Interviewer: The target is a bacterial protein containing a DUF4242 domain. Where does our binder, a nanobody, sit on it?

Designer: Along a largely acidic helix and beside neighbouring loops bearing hydrophobic side chains. Every structure and outcome here is computed, and none comes from a binding measurement.

Interviewer: The target's sequence is: MPRFIIERNIPQAGDWSDEEADDVTAKSEEVLANLPDVQWQLSYVVDDKLYCVYDAPDAESVNEHARRGGFPADKVSEVRRIIDPTSGGR

The starting nanobody is: AVQLQASGGGFVQPGGSLRLSCAASGFTSSKGRMNWFRQAPGKEREFVSEIVWAIKATYYADSVKGRFTISRDNSKNTVYLQMNSLRAEDTATYYCAKLTYSYRSKRLTFYWGQGTQVTVSS

Computed backbone of the complex, before any changes:
């Protein structure tokens, strides 16, 4: 299944309280319950932006999740390759 | 103690407007997931609107879209429901609620305010 990185501009996301982060998590899961082909892997929360990692059939499915959930989807990038410190040890 | 005070109900003619208020007090913040529900006599309580403050997202039941607006005033720890173009079928007791998610129990919990009556009649 293709993997996508979604950038979401959310002012002051890095200052979320634990309650605010939990609210966003719960809302995302509610939206995803109706989109079985869209799988949320994780999100990195930085100062004013989220980098969200999703597995989905296509970018359109990722955009549909964003529309239903009221989440920004400012840039959607398909992952072409993953590398890590073990990648060269073949 | 968690306290939510809903107010602003009243009598209004069809096509009129009202603004409901839900003030949070104590250590309770209205920054969370805040909701409006309503219940007409003999009917089940139904969803009206939600605001998820962390992302500034708002949600509405289809029956009220375009007529009602949920908002929050951070300086007053208060959530509002602006109701325009009111109809007889909007007559109900309106309740505000805060939703919290318990990570440990995997459960949504509703904390309800007292209701405020809205009556739309000629």
């Amino acid at each position: 299944m293709p993997r996508f990185i979604i950038e979401r501009n959310i002012p002051q996301a890095g200052d979320w309280s634990d309650e605010e982060a939990d609210d966003v998590t719960a809302k995302s899961e509610e939206v995803l319950a109706n989109l079985p082909d869209v799988q949320w892997q994780l999100s990195y929360v930085v100062d004013d932006k989220l980098y969200c990692v999703y597995d989905a059939p296509d970018a359109e499915s990722v955009n549909e999740h964003a529309r239903r959930g009221g989440f920004p989807a400012d840039k959607v990038s398909e992952v072409r390759r993953i590398i890590d410190p073990t990648s060269g040890g073949r | 103690a968690v306290q939510l005070q809903a107010s602003g109900g009243g009598f209004v003619q069809p096509g009129g407007s009202l603004r409901l208020s839900c003030a949070a007090s104590g250590f309770t913040s209205s920054k969370g997931r805040m909701n409006w529900f309503r219940q007409a006599p003999g009917k089940e309580r139904e969803f009206v609107s939600e605001i998820v403050w962390a992302i500034k997202a708002t949600y509405y039941a289809d029956s009220v879209k375009g007529r009602f607006t949920i908002s929050r005033d951070n300086s007053k720890n208060t959530v509002y429901l602006q109701m325009n173009s009111l109809r007889a079928e909007d007559t109900a007791t309106y309740y505000c609620a805060k939703l919290t998610y318990s990570y440990r129990s995997k459960r949504l919990t509703f904390y309800w305010g007292q209701g405020t009556q809205v009556t739309v009649s000629s």

Numbering runs sequentially along each chain, without an antibody scheme. Each mutant is made from the best nanobody so far, the template. What about A to R at position 54, in CDR2? The alanine touches target W16 and E20, with a backbone hydrogen bond to W16.

Designer: It is predicted to destabilize the complex greatly, and no reliable pose emerges. Arginine is probably too large for this spot.

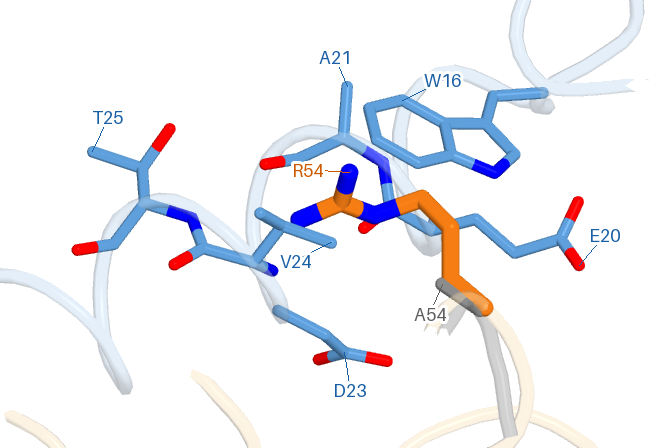
A to R at position 54 is overlaid on the template's pose near target W16 and E20, with the old side chain gray, the new orange and target residues blue. Only one of the repeated predictions is pictured each time, with dashes for its possible hydrogen bonds; the discussion ignores those that don't recur across predictions.

Interviewer: Take R to K at position 33, E to Q at 50 and I to F at 55. R33, in CDR1, touches target D23 and forms a salt bridge with target E30. E50 pairs with target K27, and I55 nestles among target I10, W16, V24 and F71.

Designer: The mutant is far inferior by the score and cannot be placed with confidence. Lost charge pairing or crowding could be responsible, but the mutations cannot be separated.

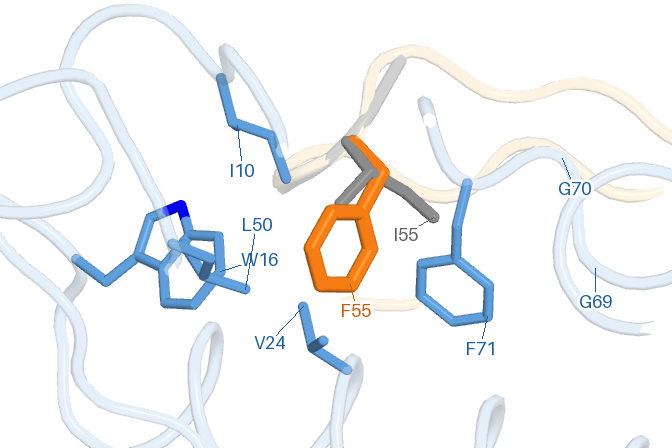
I to F at position 55 is overlaid on the template's pose near target I10, W16, V24 and F71.

Interviewer: And E to Y at position 50, V to E at 52 and A to I at 54? The first two contact target K27, the third target W16 and E20.

Designer: A large predicted loss, with no dependable pose. Removing a salt bridge while adding bulk and charge may overwhelm CDR2.

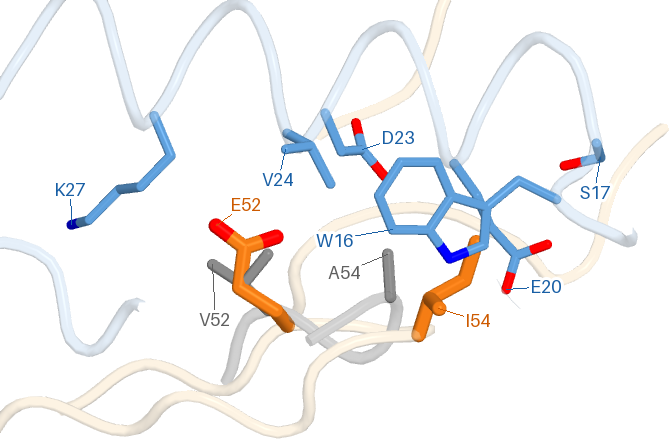
A to I at position 54 and V to E at 52 are overlaid on the template's pose near target W16, E20 and K27.

Interviewer: In CDR3, how about Y to P at position 103? The tyrosine has no consistent target contact.

Designer: That is predicted to strengthen binding, and it becomes the template. P103 rests against target D22. Binder Y101 also reaches D22 and hydrogen-bonds to target E29, which pairs with binder K106, although binder V52 eases off target K27. Proline's rigid ring may hold the loop in a suitable shape.

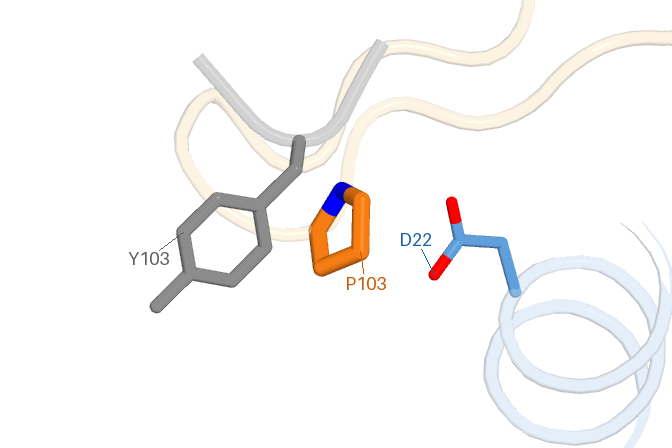
Y to P at position 103 is shown with target D22.

Interviewer: Consider R to F at position 33, A to R at 54 and Y to A at 59. R33 contacts target D23 and E30, A54 target W16 and E20, and Y59 target K27 and G69.

Designer: Together they are predicted to weaken binding severely, leaving no trustworthy pose. Arginine at 54 fares badly alone, so the other two cannot be judged here.

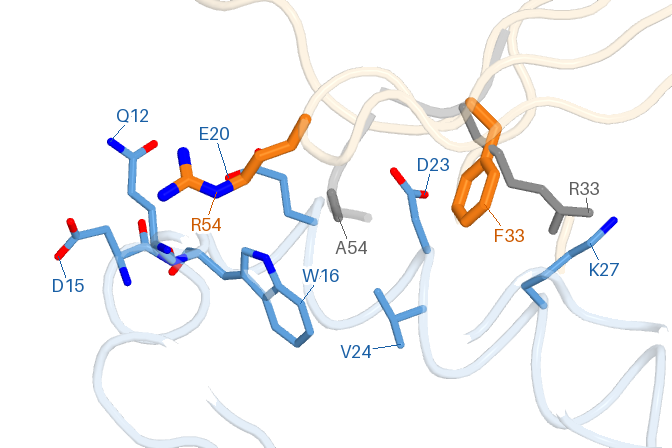
R to F at position 33 and A to R at 54 are overlaid on the template's pose near target W16, E20 and D23.

Interviewer: What of L to F at position 108, where leucine only grazes target E30?

Designer: It is inferior by the score. F108 meets target A26, but binder R33 loses its backbone hydrogen bond to target D23, and both links to target E29 go. The ring may nudge its neighbours out of place.

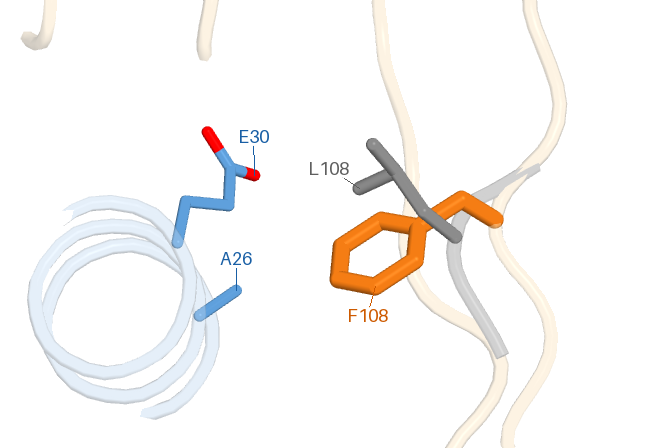
L to F at position 108 is shown with target A26 and E30.

Interviewer: Now L to Y at position 99, Y to S at 101 and L to K at 108. The leucines brush target D23 and E30 respectively, while Y101 contacts target D22, A26 and E29.

Designer: A predicted loss. Y99 hydrogen-bonds to target E30, but S101 and K108 hardly reach the helix. Losing the ring at 101 may outweigh the new bond, though that mutation is not isolated.

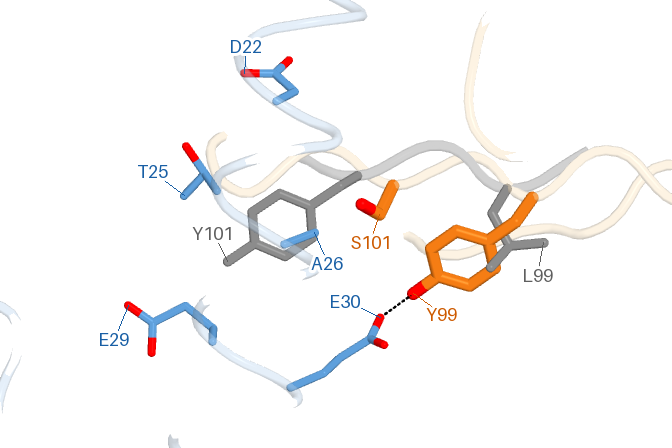
Y to S at position 101 and L to Y at 99 appear with target D22, A26, E29 and E30.

Interviewer: And R to E at position 107, which has no lasting contact with the target?

Designer: The score is essentially unchanged, and the template stays. Glutamate finds no partner either, which probably explains why reversing the charge is tolerated.

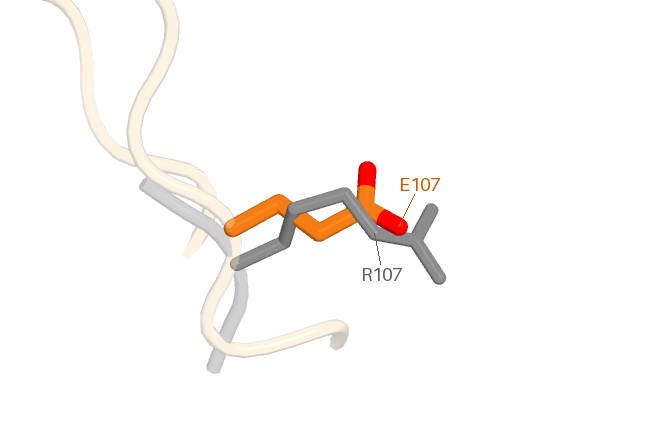
R to E at position 107 is shown, with no target residue near enough to draw.

Interviewer: What about K to R at position 106, whose lysine pairs with target E29?

Designer: Predicted binding is about level, so lysine remains. Arginine makes the same salt bridge, suggesting either positive side chain serves.

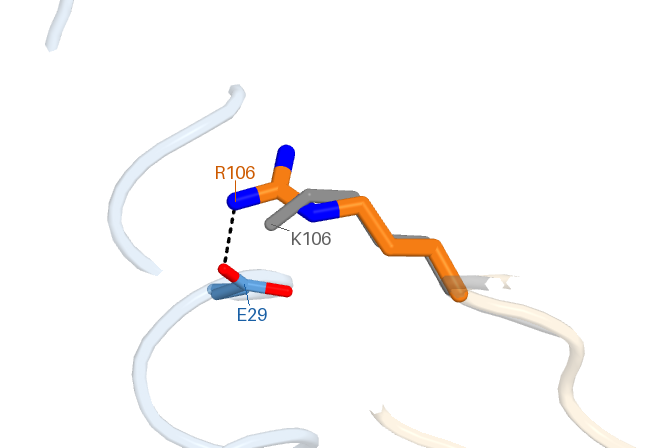
K to R at position 106 is shown with target E29.

Interviewer: Take L to V at position 99, L to Y at 108 and F to Y at 110. The leucines skim target D23 and E30, and F110 has no regular contact.

Designer: This mutant is predicted to stabilize the complex, and all three mutations enter the template. Y108 lies against target A26 and E30 and hydrogen-bonds to E30. V99 and Y110 add no contacts, and binder Y101 leaves target D22. The hydroxyl at 108, which phenylalanine lacks, is a plausible contributor, but credit belongs to the set.

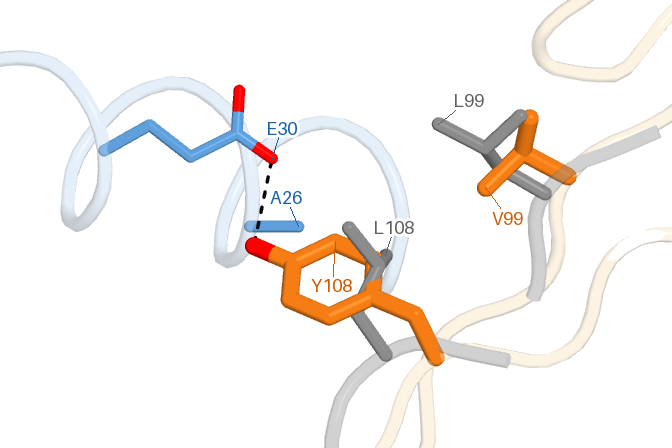
L to Y at position 108 and L to V at 99 appear with target A26 and E30.

Interviewer: How does E to D at position 50 fare? The glutamate pairs with target K27.

Designer: It roughly ties by the score, and the template keeps glutamate. Aspartate sits near the like-charged target E30 but preserves the salt bridge, which seems sufficient.

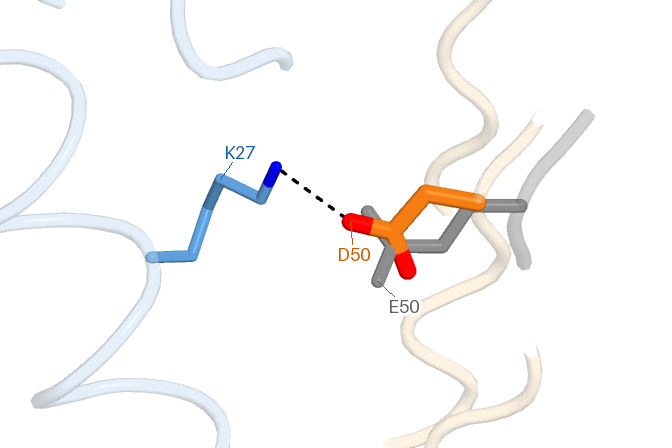
E to D at position 50 is shown with target K27.

Interviewer: And V to Y at position 52? Valine now only just reaches target D23 and K27.

Designer: The predicted loss is large, with no convincing pose. There is probably too little room for the ring.

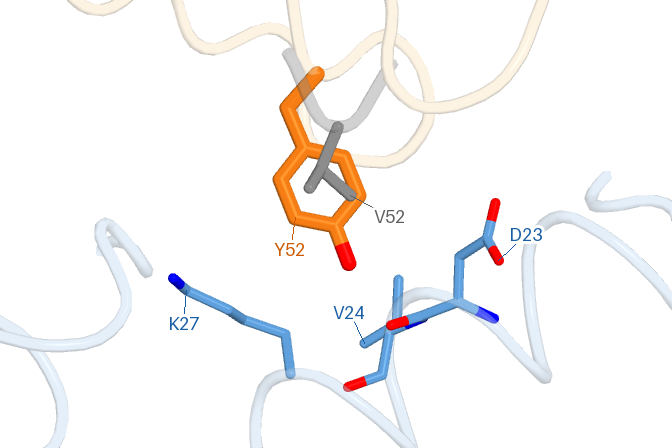
V to Y at position 52 is shown with target D23, V24 and K27.

Interviewer: What about K to T at position 106, the salt-bridge partner of target E29?

Designer: It is predicted to weaken binding. Threonine makes no stable contact, and binder Y101 also loses its hydrogen bond to E29. Length and positive charge both appear useful here.

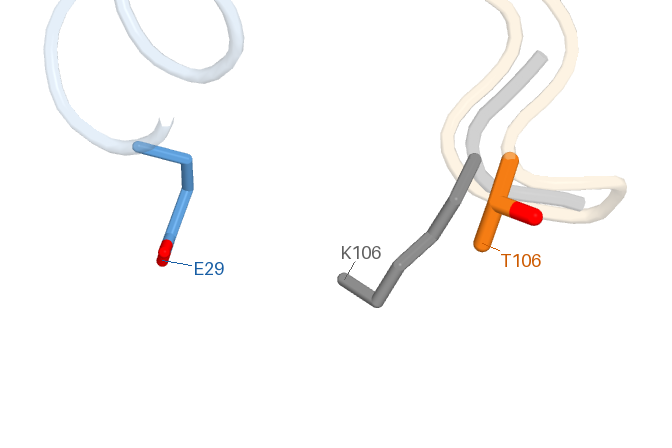
K to T at position 106 is shown with target E29.

Interviewer: Consider V to L at position 52, where valine lightly touches target D23 and K27.

Designer: That is superior by the score and becomes the template. Leucine settles against both residues, and binder I55 gains packing against target W16. A slightly longer aliphatic side chain seems to fill a gap.

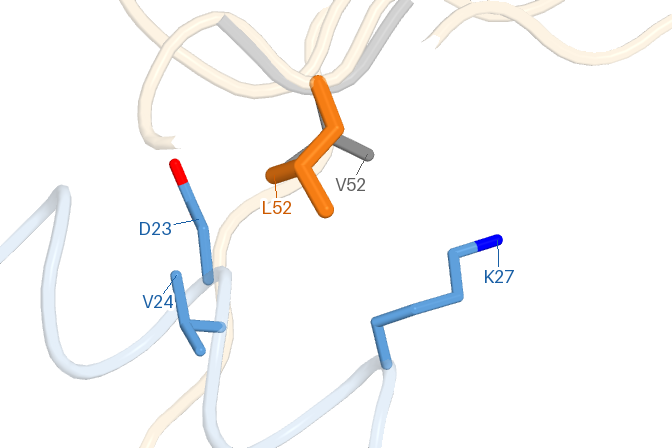
V to L at position 52 is shown with target D23, V24 and K27.

Interviewer: And Y to D at position 101? The tyrosine lies on target A26 and hydrogen-bonds to target E29.

Designer: It is predicted to destabilize the complex sharply. Aspartate still touches A26, but sits close to target D23 and E30, which likely repel it. Binder Y108 also loses its hold on A26.

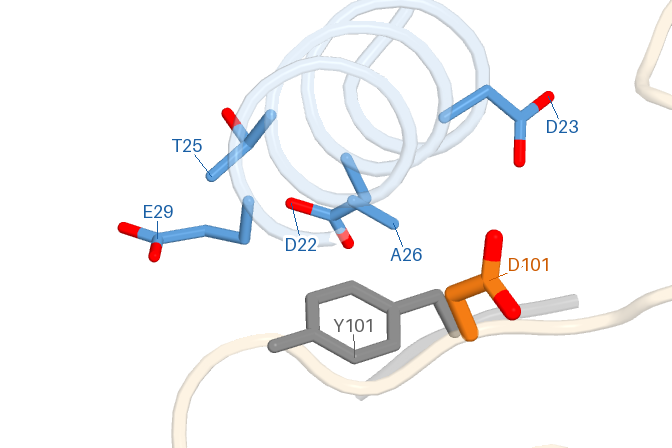
Y to D at position 101 is shown with target D23, A26 and E29.

Interviewer: How about R to H at position 33? Arginine contacts target D23 and pairs with target E30, despite the positive target K27 nearby.

Designer: A predicted loss. Histidine keeps the D23 contacts but lacks the salt bridge, and binder Y108 trades its E30 contacts for a hydrogen bond to the backbone of target A26. Histidine is probably too short and too weakly charged.

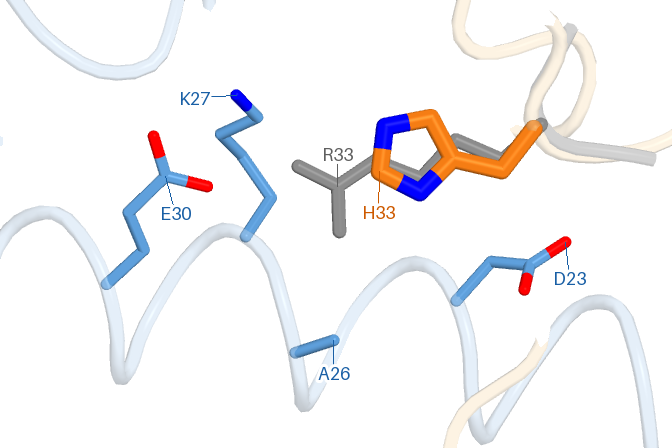
R to H at position 33 is shown with target D23, K27 and E30.

Interviewer: Take R to K at position 33, P to D at 103 and K to I at 106. R33 engages target D23 and E30, P103 target D22, and K106 target E29.

Designer: By the score, it is far inferior. K33 keeps D23, but neither it nor binder Y108 holds E30. D103 has no steady partner, and I106 touches target T25 and E29 without pairing charges. New CDR1 contacts with target E19 and E20 apparently cannot offset the combined losses.

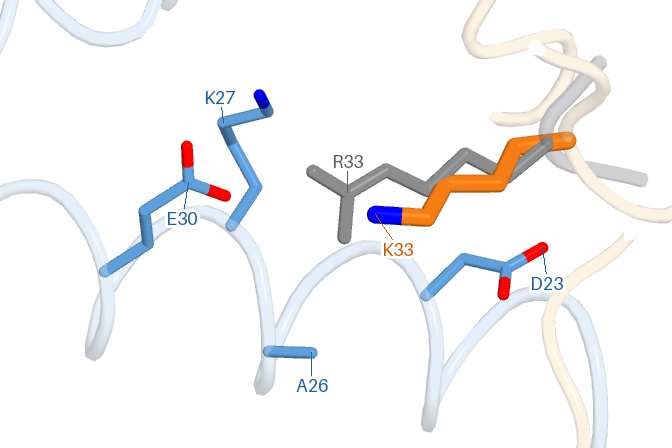
R to K at position 33 is shown with target D23, K27 and E30.

Interviewer: What of Y to K at position 101, where tyrosine contacts target A26 and E29?

Designer: It is predicted to weaken binding. Lysine touches A26 but forms no salt bridge. Binder K106 loses E29, and binder R33 its backbone hydrogen bond to target D23, though binder A57 meets target G70. Positive charge alone seems a poor substitute for the ring and hydroxyl.

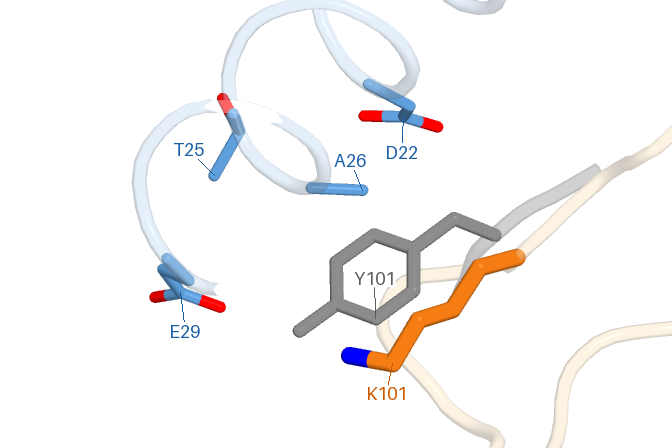
Y to K at position 101 is shown with target A26 and E29.

Interviewer: And L to W at position 52, where leucine sits against target D23 and K27?

Designer: A large predicted loss. Tryptophan hydrogen-bonds to D23 and also reaches target V24 and F71, but the nanobody shifts. Binder R33 gives up its usual contacts, including target E30, for a salt bridge with D23. The bulky ring probably forces a poorer overall fit.

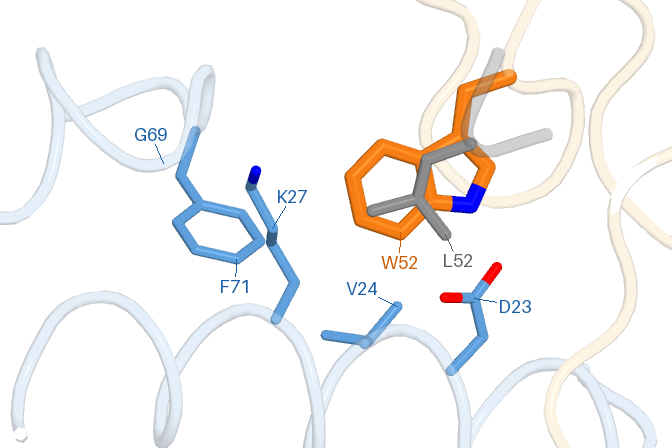
L to W at position 52 is shown with target D23, V24, K27 and F71.

Interviewer: Which design ranks highest overall?

Designer: The template carrying L52, V99, P103, Y108 and Y110. It is far superior to the start by the score, and its interface is confidently predicted. Its sequence is: AVQLQASGGGFVQPGGSLRLSCAASGFTSSKGRMNWFRQAPGKEREFVSEILWAIKATYYADSVKGRFTISRDNSKNTVYLQMNSLRAEDTATYYCAKVTYSPRSKRYTYYWGQGTQVTVSS

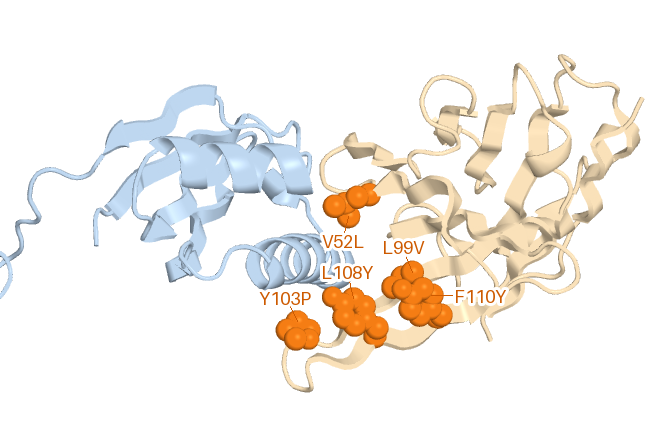
The whole complex shows the target in pale blue and the binder in pale orange, with side chains that differ from the start as orange spheres.

Interviewer: What does this target want from a binder?

Designer: The predictions favor matched charges along the helix: arginine at 33 for target E30, lysine or arginine at 106 for target E29, and either acid at 50 for target K27. Binder K98 also pairs with target E19, though no mutant tests it.

In CDR2 they favor a close fit, with a small alanine at 54 and a medium-sized leucine at 52. Binder I55 meets the hydrophobic patch and Y59 lies over target K27 and G69, though neither is varied alone. In CDR3 they favor proline at 103, tyrosine at 101 and, alongside V99 and Y110, tyrosine at 108.

They disfavor large rings at 52, arginine at 54, phenylalanine at 108, an acid or lysine at 101, and new contacts that cost the salt bridges to target E29 or E30.